Shaping a minibinder against the chaperone modulator CbpM

The target was CbpM, a chaperone-modulator protein from Flavobacteriaceae, or possibly a single domain of it. The site was mostly helical, with a short loop, and its leucines, isoleucines and methionines lay among charged side chains.

The target sequence was: MEQEYILITDFCMSHNIETHFVMELYEYGLVDVVVKEDTHYLPIQQLPKAEKILRLHSDLDINLEGIAVITRLLKRMEKMQNEITQLKNKLDLYK

The starting binder, 80 residues long, was: GAARERAQIIAAADSFERIARKTGKSVEEVFREQFRAVYRELLGDSSSSIDFESPEFRELLAEELQDVLDIAERIRRAAS

Structure prediction before any mutation:
Amino acid sequence: MEQEYILITDFCMSHNIETHFVMELYEYGLVDVVVKEDTHYLPIQQLPKAEKILRLHSDLDINLEGIAVITRLLKRMEKMQNEITQLKNKLDLYK
Amino acid sequence: GAARERAQIIAAADSFERIARKTGKSVEEVFREQFRAVYRELLGDSSSSIDFESPEFRELLAEELQDVLDIAERIRRAAS
Repeated sequence: MEQEYILITDFCMSHNIETHFVMELYEYGLVDVVVKEDTHYLPIQQLPKAEKILRLHSDLDINLEGIAVITRLLKRMEKMQNEITQLKNKLDLYK
Repeated sequence: GAARERAQIIAAADSFERIARKTGKSVEEVFREQFRAVYRELLGDSSSSIDFESPEFRELLAEELQDVLDIAERIRRAAS
């Protein structure tokens, strides 16, 4: 089964938000967007992430730039944890 | 790119500072609260191991916030 998509305009209508909100998420690297023939689509697997970010923004009043900065920090922390795990695995091989 | 990342950093710093002034909280407290909220919402199902109250974690967040504020201030001064 190929990847399923929804129109960004349909997502925005269902959530009563402006189209530019989702485009800003894409610009900030918070969600993936697919462009086909000048039309923008949101992959279905991105829906939960987009909805969570919408809750952070609209319900908790966190601006998208703040979410982007914090998300980048979290990705860095996850990368460092992965590197620590890899180093521990290599150390165990030398035991 | 670099220009986009700098714009995000300035906007985030402005927002943290604005909320701190409006609520009477420190910028550090605002940042920690927002960090916790973003973590819980976006990553909360995958891990429960972060101790948000540990001295090591609080120091890490303070350092990261200071970097954000320093970058924002340098850019603001260059633009003025």

All the structures and outcomes here were computed, so they should be taken as plausible predictions that no experiment has checked.

The binder's first helix lay against target Y28, N63, E65, V69 and R72. Its second covered a hydrophobic stretch including target L56, I70, L73 and L74, and its third met target L73, R76 and M77. Each variant was built on the running best and compared with it.

The first variant combined L43F in the second helix with L60R in the third. The original leucines touched target L74 and M77, respectively. The pair was predicted to improve binding and became the running best. Binder F43 spanned target T71, L74 and K75, while R60 lay against target M80, near the like charge of R76. The ring's wider reach may have helped, but neither replacement was tested alone.

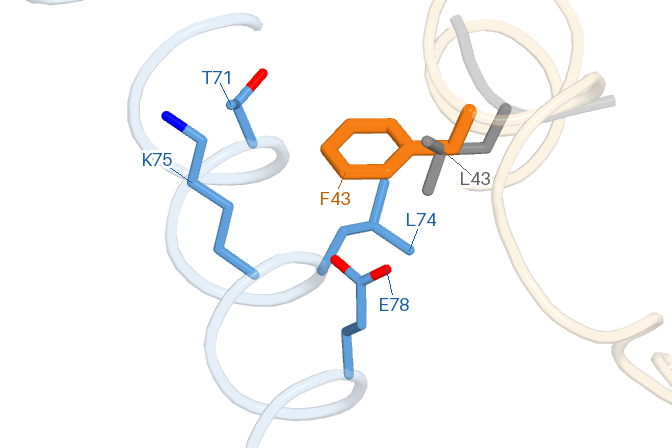
Binder L43F beside target T71, L74, K75 and E78, with the old side chain gray, the new one orange and target residues blue. Throughout, dashed lines are the polar contacts of just the one model drawn; only those that persist from model to model count as bonds in the text.

F35L replaced a second-helix ring that rested on target I70, L74 and M77. Predicted binding was about the same, and F35 stayed. Leucine no longer reached target M77 but kept I70 and L74, which apparently sufficed.

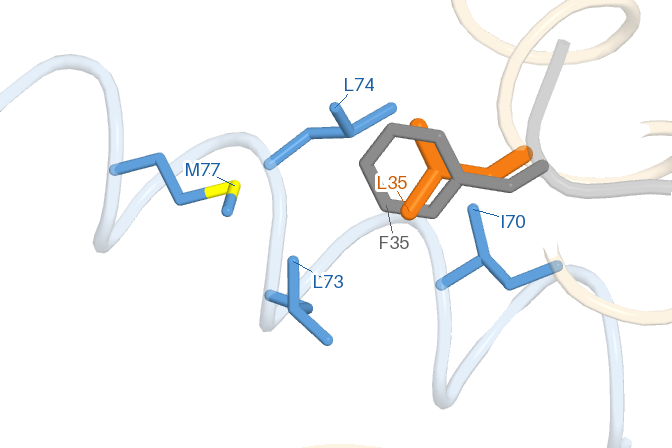
Binder F35L with target I70, L73, L74 and M77.

S48L changed a serine in the loop after the second helix, where it had no lasting contact with the target. This replacement was predicted to improve binding and was carried forward. The leucine settled against target M77, E78 and Q81, and the backbone of binder S49 gained a hydrogen bond to Q81. Binder F16 and R60 also picked up target G66 and M77, respectively. The added nonpolar surface probably anchored the loop to the target helix.

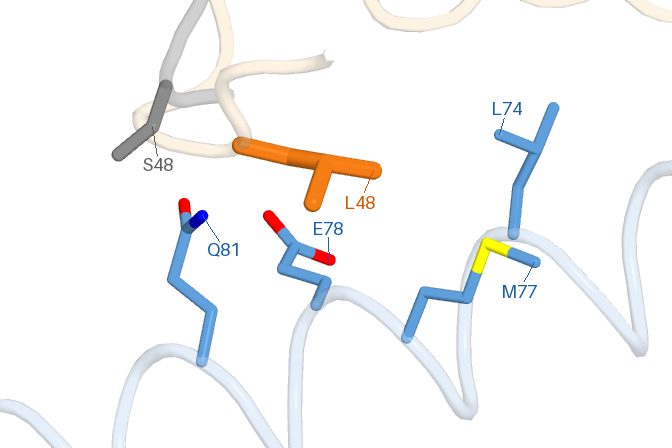
Binder S48L with target L74, M77, E78 and Q81.

In the first helix, Q8A shortened a glutamine that touched target Y28 and E65 and hydrogen-bonded to R72. It left predicted binding essentially unchanged and was not kept. Alanine still met Y28 and E65, suggesting that the lost hydrogen bond had contributed little.

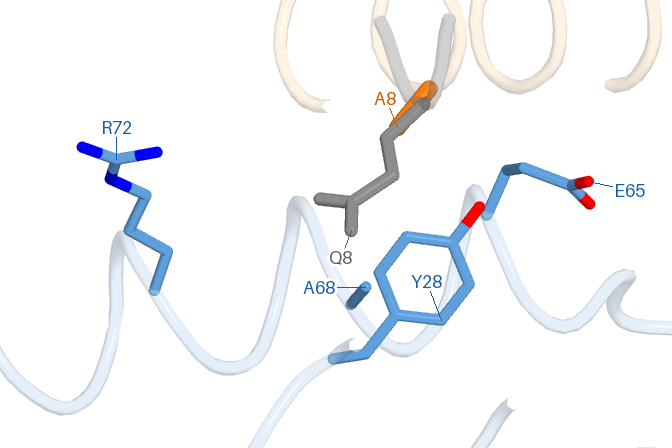
Binder Q8A with target Y28, E65, A68 and R72.

Next came F31K with F43L, both in the second helix. Binder F31 had covered target I70 and L73, and F43 had covered T71, L74 and K75. The variant was predicted to impair binding severely and was dropped. The lysine found no stable partner, the leucine reached only target L74, and first-helix contacts with target N63, G66 and R72 loosened. Putting a charge against a hydrophobic patch was a likely cause, though this variant alone could not separate the replacements.

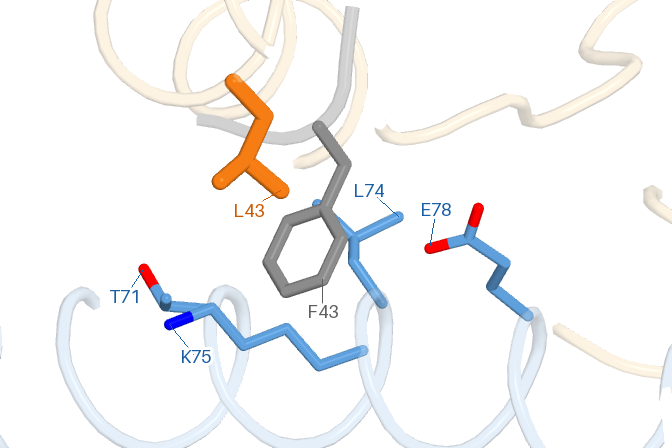
Binder F43L with target T71, L74, K75 and E78.

F43L was then paired with Q8A, removing the same ring from target T71, L74 and K75, along with the glutamine bonded to target R72. Predicted binding hardly moved, and the running best stood. Again the leucine touched only target L74, while the alanine kept Y28 and E65. The ring at position 43 therefore looked dispensable here, which pointed to F31K as the main source of the preceding loss and cast doubt on crediting L43F for the first gain.

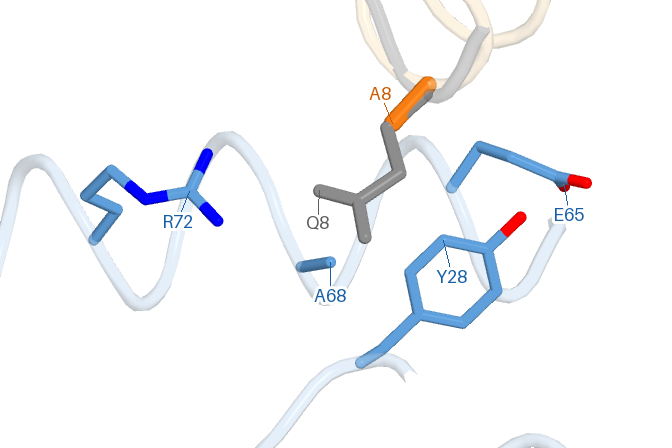
Binder Q8A beside target Y28, E65, A68 and R72.

A7R lengthened a first-helix alanine that had no regular partner on the target. No real change in binding was predicted, so it was set aside. The arginine did form a salt bridge with target E27, but exposed charges are already well solvated, and pairing them may have gained little.

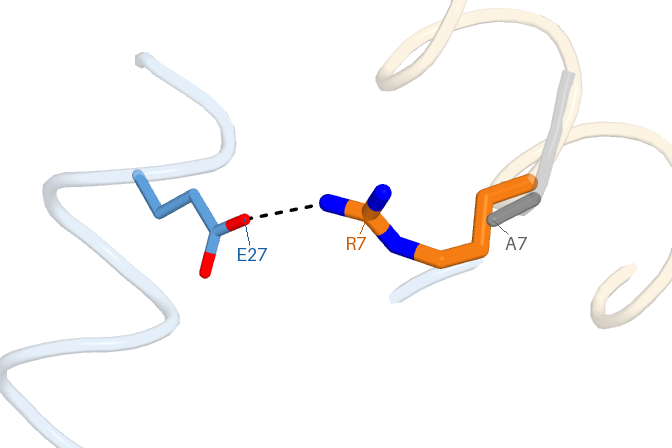
Binder A7R with target E27.

Nearby, I9Y replaced an isoleucine that only grazed target V69 and R72. Predicted binding stayed level, and I9 remained. The tyrosine rested on target V69, while binder R60 left target M80 and sat near R76. Small gains and losses may have cancelled.

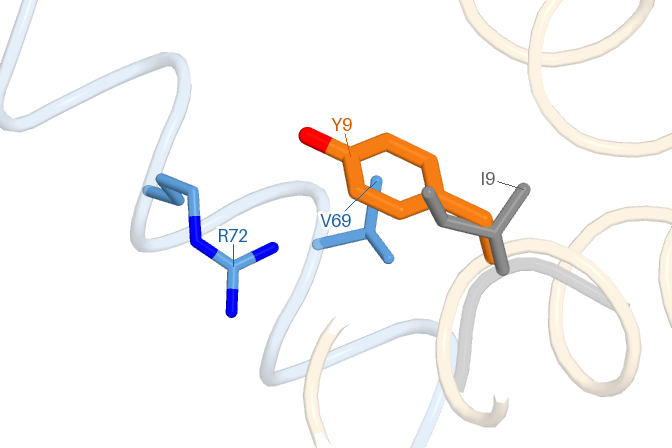
Binder I9Y with target V69 and R72.

E5Y exchanged a first-helix glutamate that lay along target R72 and formed a salt bridge with it. The replacement was predicted to be neutral for binding and was not adopted. Tyrosine still leaned on R72, so the charge pairing seemed optional.

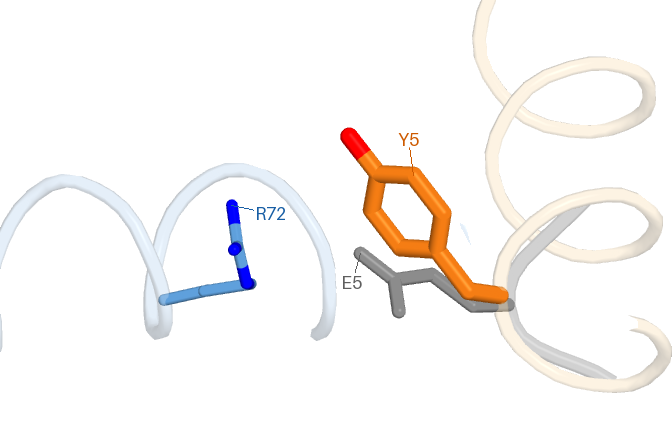
Binder E5Y with target R72.

In the second helix, E41F replaced a glutamate that paired with target R55 and touched L56. Binding was predicted to remain much the same, and E41 stayed. The ring spread over target K52, R55, L56 and L60, but the salt bridge went, binder F31 lost target L73, and binder L42 lost target K52. This looked like a trade of one set of interactions for another.

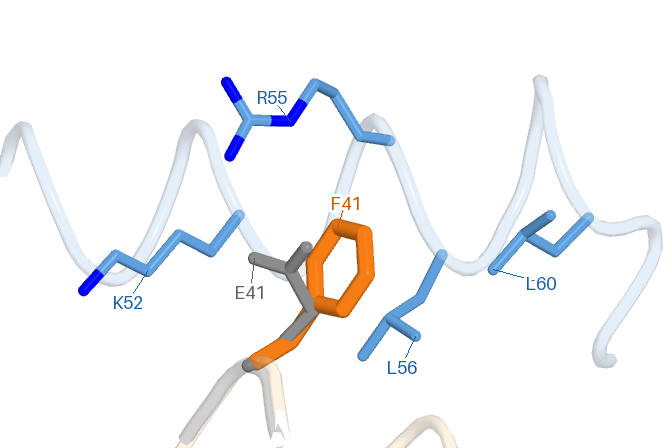
Binder E41F with target K52, R55, L56 and L60.

F35Y and L42K came together in the same helix. Binder F35 lay across target I70, L73, L74 and M77, and L42 against target K52, I53 and L56. The pair was predicted to impair binding greatly and was discarded. Tyrosine kept target I70, L74 and M77, whereas lysine held no consistent contact, and binder F43 shifted from target T71 and K75 toward E78. Exchanging a fitted leucine for a positive charge near target K52 seemed the likelier problem, although the tyrosine's hydroxyl could also have been costly to bury.

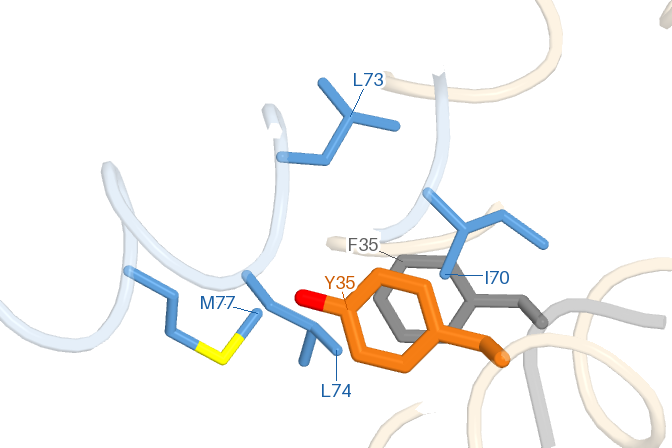
Binder F35Y with target I70, L73, L74 and M77.

Another variant joined A12V in the first helix to I50V in the loop. The alanine sat against target E65 and V69, and the isoleucine merely brushed target L74. Together they were predicted to impair binding, and neither was kept. Binder V12 retained the alanine's partners and V50 skimmed target M77, but binder E5 lost target R72 and binder S15 lost target N63. A branched side chain at position 12 may have nudged the first helix away, though a cost from I50V was not excluded.

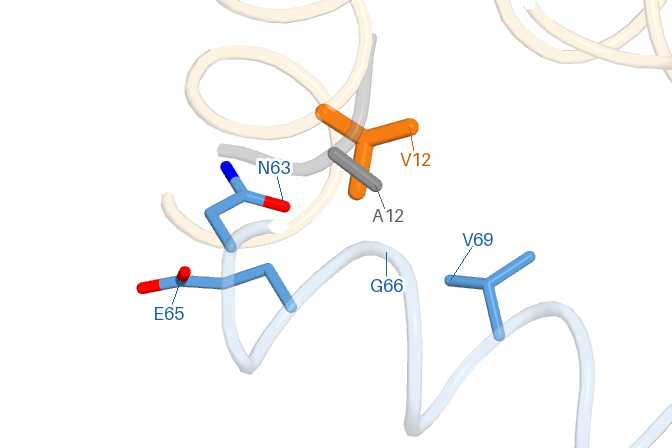
Binder A12V with target N63, E65, G66 and V69.

I19E in the first helix and I50F in the loop changed isoleucines in only faint contact with target D61 and L74, respectively. The prediction showed no appreciable shift in binding, and the running best was retained. The glutamate found no partner, while the phenylalanine reached target L74 and M77. That packing may have been offset by losses, including the hydrogen bond from binder A11 to target N63 and the contact of binder L48 with target Q81.

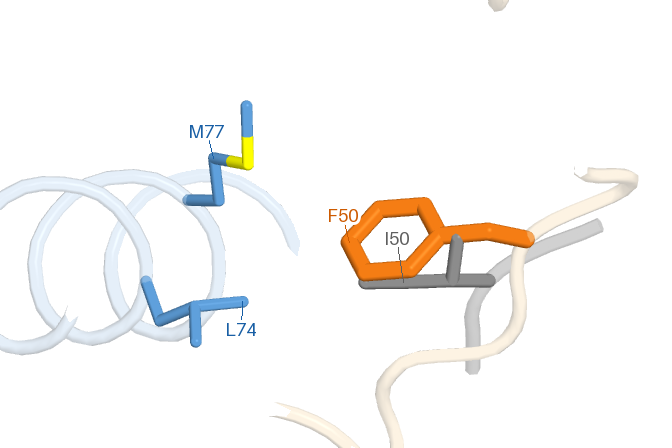
Binder I50F with target L74 and M77.

R4A and A11G both trimmed side chains in the first helix. Binder R4 by then only brushed target E27, while A11 touched target E65 and hydrogen-bonded through its backbone to N63. This combination was predicted to improve binding and became the running best. Binder A4 lightly met target E27 and Y28, G11 kept the backbone bond, and binder Q8 moved from target E65 to A68. Binder F16 lost target G66. These contacts did not clearly explain the gain, and neither replacement could be credited alone.

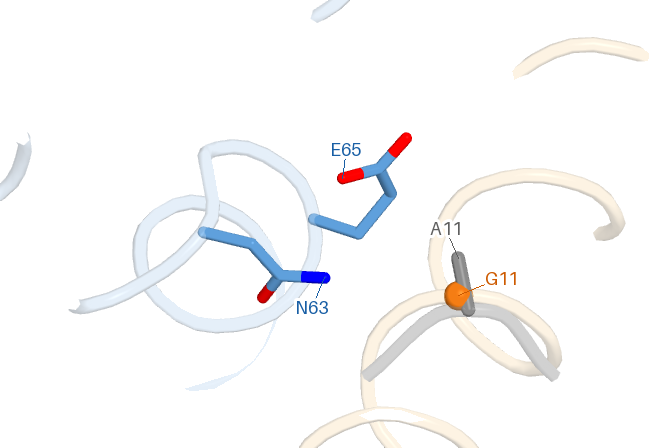
Binder A11G with target N63 and E65.

Q8A was then combined with S49P in the loop. The glutamine now touched target Y28 and A68 and bonded to R72, and the serine's backbone bonded to target Q81. Predicted binding was comparable, so the pair was not taken forward. Those hydrogen bonds disappeared, but alanine met target Y28 and E65 and proline rested against Q81, perhaps compensating.

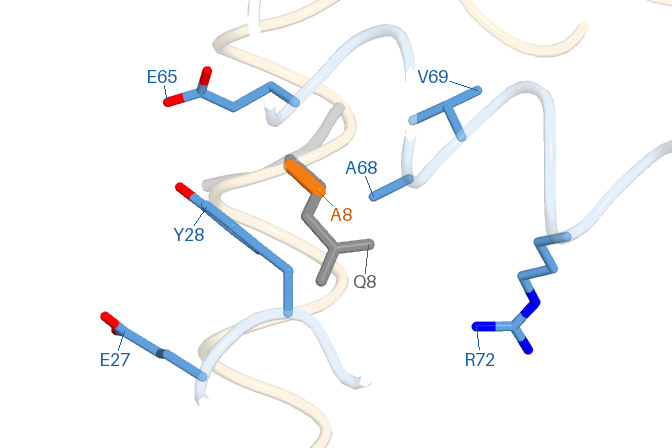
Binder Q8A with target E27, Y28, E65, A68, V69 and R72.

E5D shortened the first-helix glutamate that lay against target R72 and paired with its charge. It made no clear difference to predicted binding and was not kept. Aspartate preserved the salt bridge without the packing. Since tyrosine had done the reverse, neither interaction seemed essential by itself.

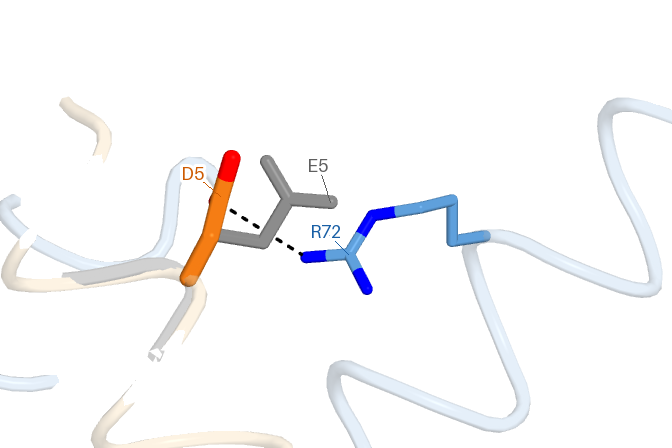
Binder E5D with target R72.

The overall best design carried R4A, A11G, L43F, S48L and L60R. Together these replacements were predicted to improve binding greatly over the start, and the interface was modelled with confidence.

Its sequence was: GAAAERAQIIGAADSFERIARKTGKSVEEVFREQFRAVYRELFGDSSLSIDFESPEFRERLAEELQDVLDIAERIRRAAS

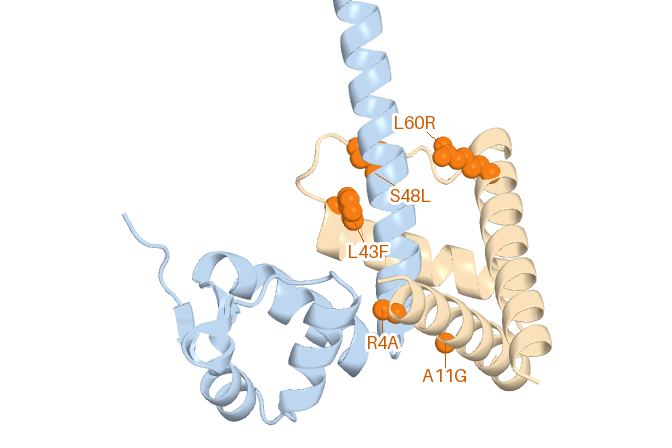
The whole final complex, with the target pale blue, the binder pale orange and the side chains that differ from the start as orange spheres.

So what did this target want from a binder? The predictions favored a hydrophobic second helix, with binder F31, F35 and V38 over the patch around target I70, L73 and L74, and binder L42 against target I53 and L56. Either leucine or phenylalanine served at binder positions 35 and 43. A leucine at loop position 48, reaching target M77, E78 and Q81, gave the only predicted gain traceable to a single replacement. Arginine at binder position 60 was favored in company with F43.

In the binder's first helix, the predictions favored small residues: alanine at 4 together with glycine at 11, whose backbone bonded to target N63, and alanine left at 12. They were largely indifferent to the salt bridges and hydrogen bonds at binder positions 5, 7, 8 and 41. The things to avoid, each inferred from paired replacements, were lysine at the hydrophobic positions 31 and 42 and, more tentatively, extra bulk at position 12.